# Mutating a minibinder against SsrA-binding protein

The starting design is an 82-residue minibinder that lays two helices against its target, SsrA-binding protein.

Target sequence: MSKKNSKNKAGSNTIALNRSARHEYFIEEKIEAGLSLQGWEVKSLRAGKANISEAYVIFRDGEAYLFGSSFLPLQAASSHVVCDPTRTRKLLLSRRELDKLESLIARQGYTVVPLALYWKQCWVKVEIGLVKGKKEHDKREDTKAREWDREKARIMKNKHRG

Starting design: EISIKPLRDLLRIRVDLIRKFFGIDLKLKIERSPDGYLDVRIKAAGGKSIRFSGKLDKKDKMSRKDFHELKRLFYRALQALQ

Co-folded model of the target and the binder:
Amino acid sequence: MSKKNSKNKAGSNTIALNRSARHEYFIEEKIEAGLSLQGWEVKSLRAGKANISEAYVIFRDGEAYLFGSSFLPLQAASSHVVCDPTRTRKLLLSRRELDKLESLIARQGYTVVPLALYWKQCWVKVEIGLVKGKKEHDKREDTKAREWDREKARIMKNKHRG
Amino acid sequence: EISIKPLRDLLRIRVDLIRKFFGIDLKLKIERSPDGYLDVRIKAAGGKSIRFSGKLDKKDKMSRKDFHELKRLFYRALQALQ
């Protein structure tokens, strides 16, 4: 039943896509997250006024945050509400998902980026992707020179006092 | 495909978002090297810093692949410094 939605609703619940990420990264895993929103943001998303192409996910203090997404306020938004289009928004993930992602980022060199923003019934959801660059994925053996450049940056970080 | 100006603005805005949201003192330097690279350095309070580069073409533009890799390295650096 189905996997086939091609006639109808292919992207009908979609608010925004990060098309370049699907093209330019190797996507290892996709996870659905909730998103903590203000009322004006919900209205903006119903109008399709969102851009996630330059957004990314940061983890701190056991939580995950969506940075750099832009939701354009509607002109009818209340004059008494501060509408920051690029407000940092908390992602809603299970503790197990948070722990897994933080471990992979810290140990495996993965990055987490948003792939899609969409409605699931009355809730806004974000599909986030655990990604690597396609150059890194295509090599069975990482080029030591490229890994050395990143490792050199870490070594210089550790050499600095402070 | 992508010129330096929008890239500088993107990175600057992203550092500012992290500064505002987490209250972390981050300093960003972006320099074009004579040998055709865009060099990025992010320094945190306490002296930790991370440096990385992206290759530019003769018109000071970056391919889509290299741009997305530079962004990925930038996101990893922000994650590591916070």
């Amino acid at each position: 039943m189905s996997k086939k939605n091609s006639k109808n609703k292919a992207g009908s619940n979609t608010i925004a896509l990060n098309r370049s990420a699907r093209h330019e990264y190797f996507i290892e895993e996709k996870i659905e997250a909730g998103l903590s929103l203000q009322g004006w943001e919900v209205k903006s998303l119903r109008a399709g006024k969102a851009n996630i192409s330059e957004a990314y996910v940061i983890f701190r203090d056991g939580e995950a945050y969506l940075f750099g997404s832009s939701f354009l306020p509607l002109q009818a938004a209340s004059s008494h509400v501060v509408c920051d289009p690029t407000r940092t928004r908390k992602l809603l993930l299970s503790r197990r998902e948070l722990d897994k992602l933080e471990s992979l980022i810290a140990r495996q060199g993965y990055t987490v980026v948003p792939l899609a923003l969409y409605w699931k019934q009355c809730w806004v959801k974000v599909e986030i992707g655990l990604v690597k660059g396609k150059k890194e994925h295509d090599k069975r053996e990482d080029t030591k020179a490229r890994e050395w450049d990143r490792e050199k940056a870490r070594i210089m970080k550790n050499k600095h006092r402070g | 495909e992508i010129s330096i100006k929008p890239l500088r603005d993107l990175l600057r805005i992203r550092v500012d978002l992290i500064r505002k949201f987490f209250g972390i003192d981050l300093k960003l330097k972006i320099e074009r090297s004579p040998d055709g690279y865009l060099d990025v350095r992010i320094k945190a309070a306490g002296g930790k810093s991370i440096r990385f580069s992206g290759k530019l073409d003769k018109k000071d533009k970056m391919s889509r692949k290299d741009f997305h890799e530079l962004k990925r390295l930038f996101y990893r650096a922000l994650q590591a410094l916070q």

Binder helix 1 rests mainly on the target's I58, Y65 and F67. Helix 2 passes the target's Y25, Y56 and T111 and reaches K135 and E136. All structures and binding effects here come from computation, and none was measured in a laboratory.

Each variant is built on and compared with the working design, the best so far. Mutations always refer to binder residues.

## Variant 1

Q: What does R72A do?

A: Predicted affinity falls sharply. In helix 2, R72 packs against the target's Y25, T111, K132 and G133, hydrogen-bonds to the G109 backbone and forms a salt bridge with E136. With alanine, no reliable binding mode emerges, suggesting that the starting design depends on this long side chain.

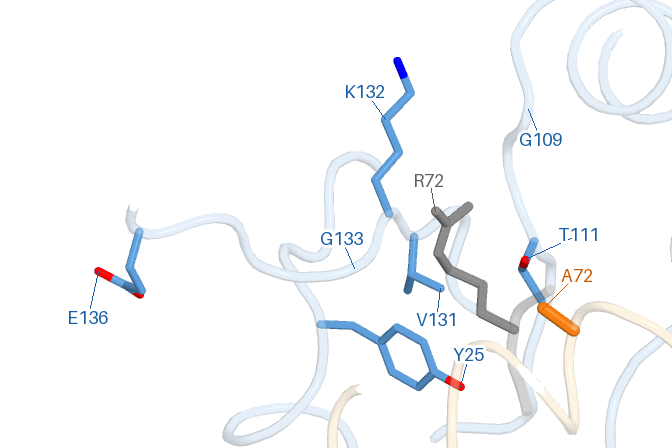
R72A near target Y25, T111 and E136, with the old side chain gray, the new one orange and target residues blue. Throughout, dashed lines are the polar contacts of just the one model drawn; the text follows the consensus of the predictions, so the two can differ.

## Variant 2

Q: How does R64Q/E69D/L73Y/R76D fare?

A: It badly underperforms in silico. These helix 2 positions start with little contact: R64 grazes target E24, E69 lies near the like-charged E136, R76 rests on G109, and L73 has no lasting partner. The variant cannot be placed with confidence. Added negative charge near target E136 might hurt, but no mutation can be singled out.

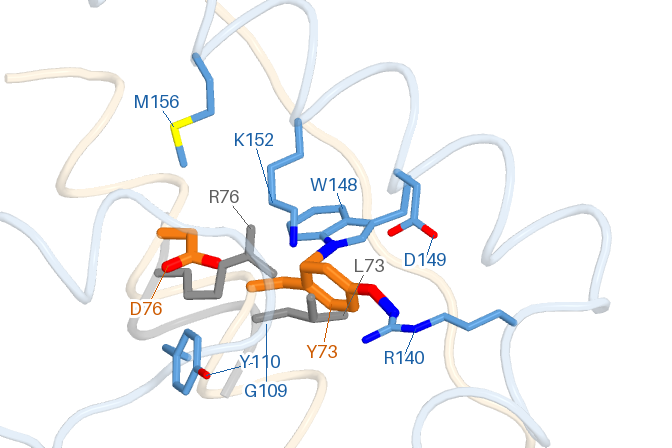
R76D and L73Y with target G109, Y110, R140 and W148.

## Variant 3

Q: What happens with F22L/R72A?

A: The pair is predicted to be strongly deleterious, and its placement is uncertain. The ring of F22, in helix 1, covers target I58, R60, Y65 and F67, and leucine offers less surface. Since R72A alone already causes a large drop, the effect of F22L remains unknown.

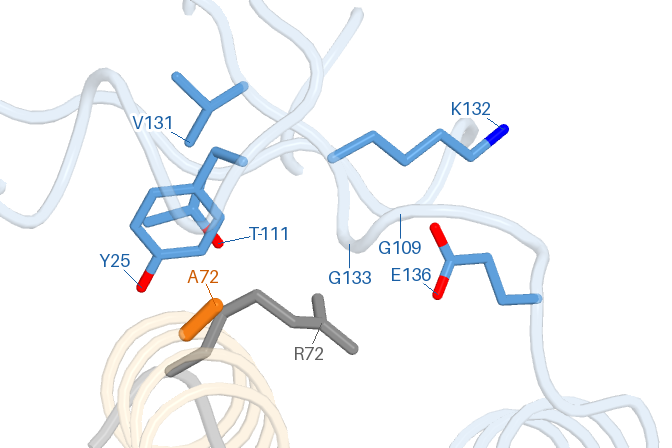
R72A with target Y25, T111, K132 and E136.

## Variant 4

Q: What is the effect of Y75F?

A: Predicted affinity drops steeply. Y75, in helix 2, packs against target Y56 and hydrogen-bonds to the E54 backbone. Phenylalanine lacks only the hydroxyl, yet the model finds no dependable fit, so that group probably helps seat the starting design.

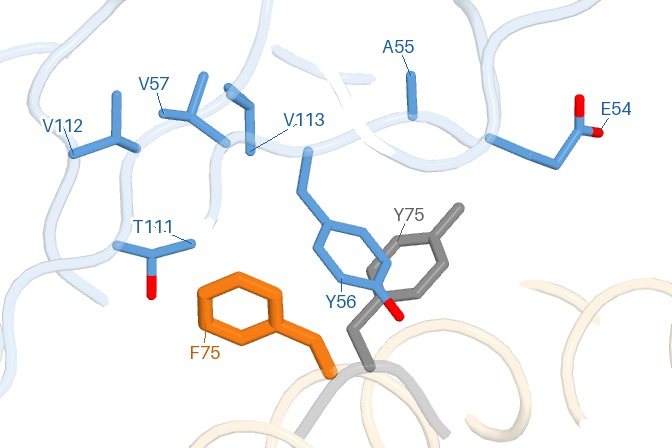
Y75F with target E54, Y56 and T111.

## Variant 5

Q: And H68A/R72A?

A: This variant falls far behind in silico, with no convincing bound structure. H68, a turn before R72, lies against target S20, E24 and Y25. Shortening both removes much of the packing around Y25, although R72A could account for the result by itself.

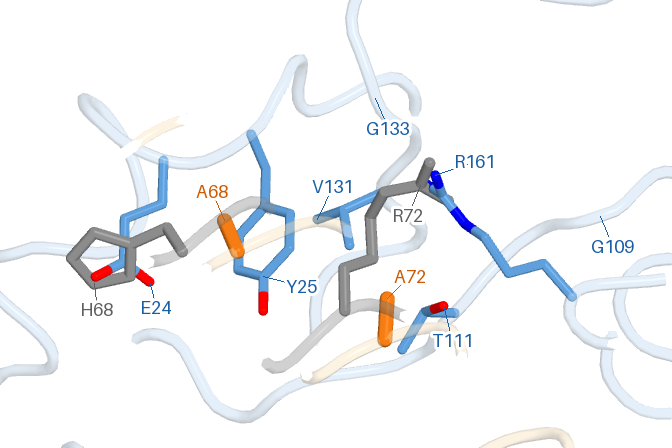
H68A and R72A with target E24, Y25 and T111.

## Variant 6

Q: What does L17R change?

A: Predicted affinity rises. Leucine in helix 1 packs against target F67. Arginine reaches into a target loop, forming a salt bridge with D84 and hydrogen bonds to the side chain and backbone of T86. The binder shifts, and its R14 loses touch with target G68, but the new polar contacts seem to outweigh that. This becomes the working design.

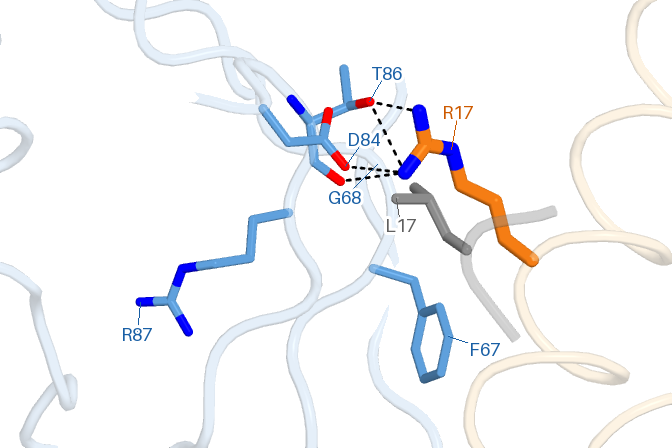
L17R with target F67, D84 and T86.

## Variant 7

Q: How does Q79N compare?

A: It is predicted to be neutral. Near the end of helix 2, Q79 packs against target I58, F59 and I105 and hydrogen-bonds to the F59 backbone. The shorter asparagine gives up that packing but bonds to the backbone of both V57 and F59, apparently an even trade. The working design stays.

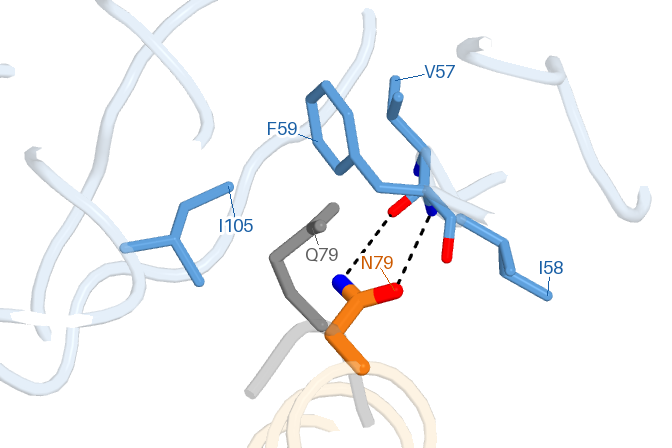
Q79N with target V57, I58, F59 and I105.

## Variant 8

Q: What follows from F52Y?

A: A large loss of predicted affinity. Position 52, in binder strand 3, has no stable target contact with either ring. The binder nevertheless moves: its F21 and F22 leave target F67, and its R14 leaves Y56. Those contacts also vanish with the neutral Q79N, so they do not explain the drop.

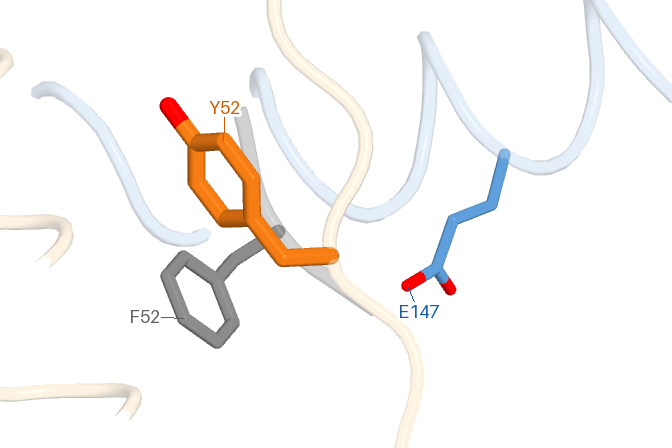
F52Y with target E147.

## Variant 9

Q: Where does L10K/I24V lead?

A: It is predicted to be deleterious. Before and after mutation, position 10 in helix 1 only brushes target E54, and loop position 24 only brushes R60. The cost may be indirect: the binder shifts, and its R17 loses its bonds to target D84 and the T86 backbone.

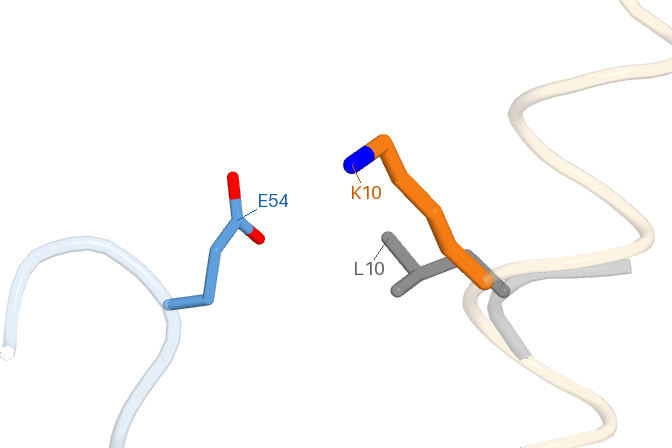
L10K with target E54.

## Variant 10

Q: What about R17S/F21M/Y37N/Q79H?

A: It underperforms heavily in silico and has no trustworthy placement. Serine is too short to replace R17's reach to target D84 and T86. Methionine removes the ring that F21 sets against Y65, F67 and T88, and histidine replaces the amide bonded to F59. Y37, in strand 2, has no regular target contact. The mutations' separate effects are unresolved.

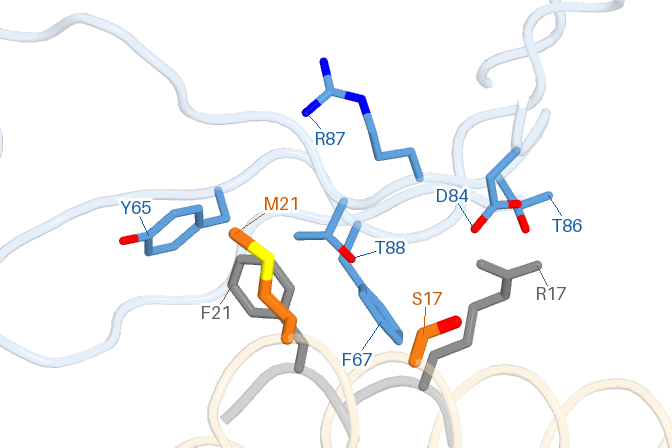
R17S and F21M with target Y65, F67, D84, T86 and T88.

## Variant 11

Q: How does H68Y/Q79N perform?

A: It outperforms the working design in silico and replaces it. Y68 retains histidine's contacts with target S20, E24 and Y25 and adds a hydrogen bond to S20, while N79 keeps the bond to the F59 backbone. The binder shifts, breaking the salt bridge from its R17 to target D84. Because Q79N alone is neutral, tyrosine probably supplies the gain, perhaps through its hydroxyl.

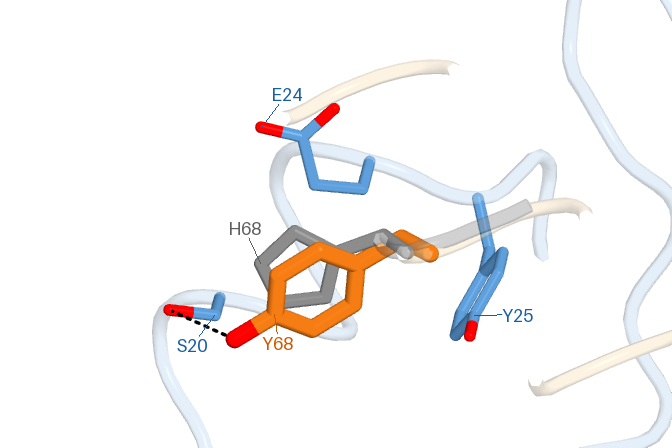
H68Y with target S20, E24 and Y25.

## Variant 12

Q: What comes of E1S/R14N?

A: The pair is predicted to be beneficial, and both mutations are kept. In helix 1, N14 trades arginine's salt bridge and hydrogen bond with target E54 for a hydrogen bond to Y56, while still packing against that ring. A compact amide may suit this spot. Position 1 stays clear of the target, but neither mutation is tested alone.

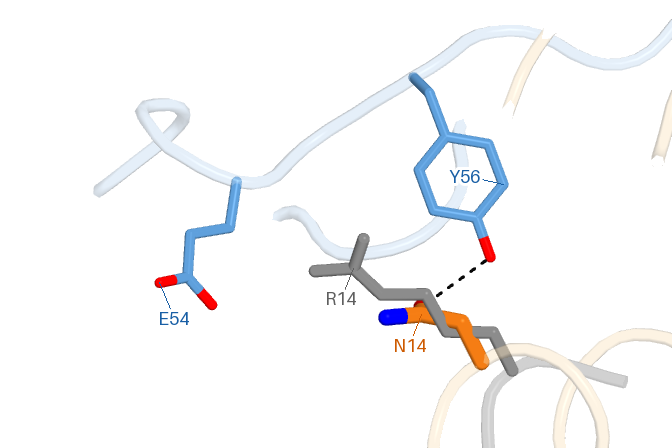
R14N with target E54 and Y56.

## Variant 13

Q: What does N14W/D35E/Y37N/R64H do?

A: Predicted affinity falls a long way. Bulky W14 loses the contact with target Y56 and only skims E54 and F67. H64 hydrogen-bonds to target E24 but gives up arginine's salt bridge there and its bond to S20. Positions 35 and 37 remain off the interface. The binder also shifts, pulling its F21 and F22 off target F67. Several of these changes could share responsibility.

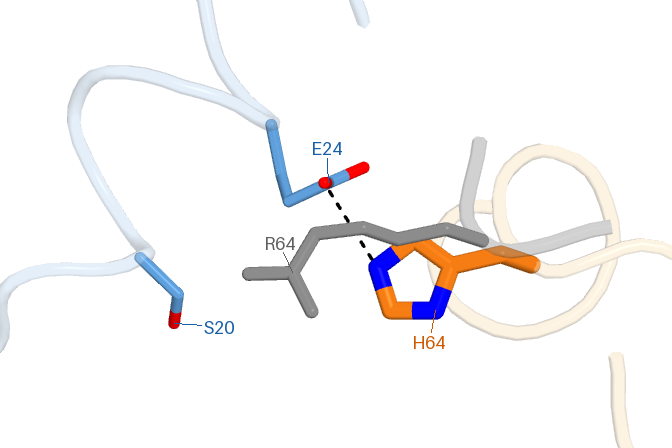
R64H with target S20 and E24.

## Variant 14

Q: How does R72Q/Y75E turn out?

A: It is predicted to be severely deleterious, though many contacts persist. Q72 still packs against target Y25, T111 and K132 and hydrogen-bonds to T111 and the backbone of V131 and G133. E75 still touches Y56 and T111. Placing a charged carboxylate where an aromatic ring sat may be costly, but the contacts alone leave the cause open.

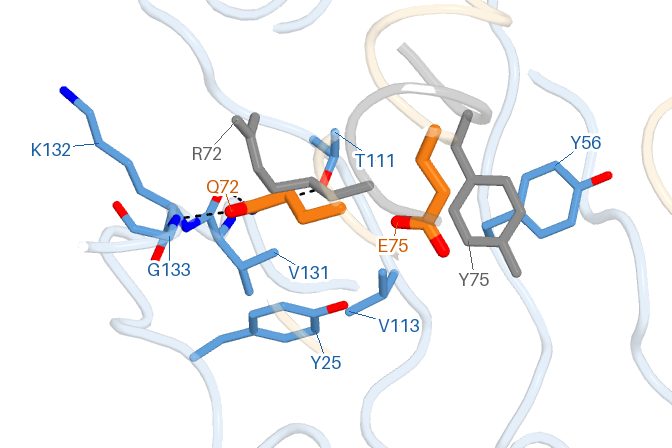
R72Q and Y75E with target Y25, Y56, T111 and K132.

## Variant 15

Q: What is the result of R64P/E69N/R72A/Q82S?

A: Predicted affinity rises, and all four mutations are carried forward. P64 gives up arginine's bonds to target S20 and E24, and A72 retains only the packing on Y25. N69 packs against K135 and hydrogen-bonds to the E136 backbone, where glutamate only grazed G133. The terminal S82 loses glutamine's bond to F59 but bonds to R60 through its backbone.

Binder R76 also gains a salt bridge with target E136, the partner R72 had at the start. This may help explain why alanine is now tolerated, though the gain belongs to the combination.

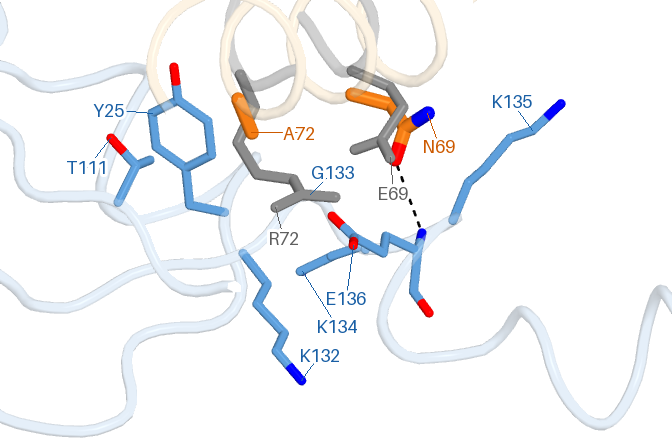
R72A and E69N with target Y25, T111, K135 and E136.

## The final design

The best design carries E1S/R14N/L17R/R64P/H68Y/E69N/R72A/Q79N/Q82S. It far outperforms the start in silico, and its interface is predicted with confidence.

Final sequence: SISIKPLRDLLRINVDRIRKFFGIDLKLKIERSPDGYLDVRIKAAGGKSIRFSGKLDKKDKMSPKDFYNLKALFYRALNALS

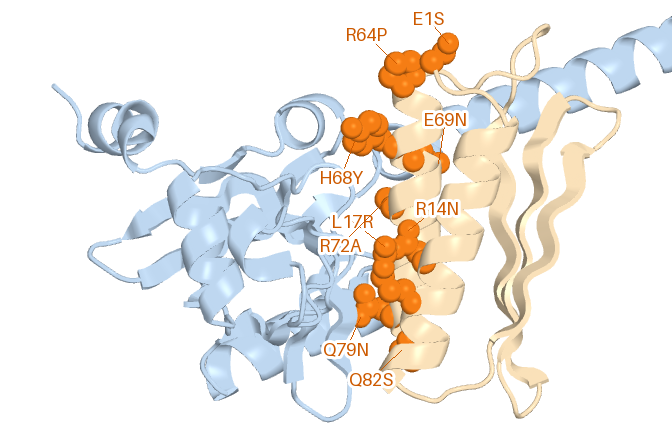
The final complex, with the target pale blue, the binder pale orange and side chains that differ from the start shown as orange spheres.

## What this target wants

On helix 1, the predictions favor hydrophobic I18, F21 and F22 over the target patch around I58, Y65 and F67. Beside them, a long polar R17 reaches target T86, and a small amide at 14 bonds to Y56.

On helix 2, they favor tyrosine at 68 against target S20, E24 and Y25, and tyrosine at 75 against Y56, T111 and V113. Either asparagine or glutamine at 79 can bond to the target's F59 backbone. Binder D66, N69 and R76 complement target K135 and E136.

The predictions argue against removing the Y75 hydroxyl or shortening R72 in the starting design; A72 succeeds only alongside other changes. Acidic residues at 75 or 76 and tryptophan at 14 also warrant caution, although each appears only in combination. F52Y is best avoided too, despite making no stable contact with the target.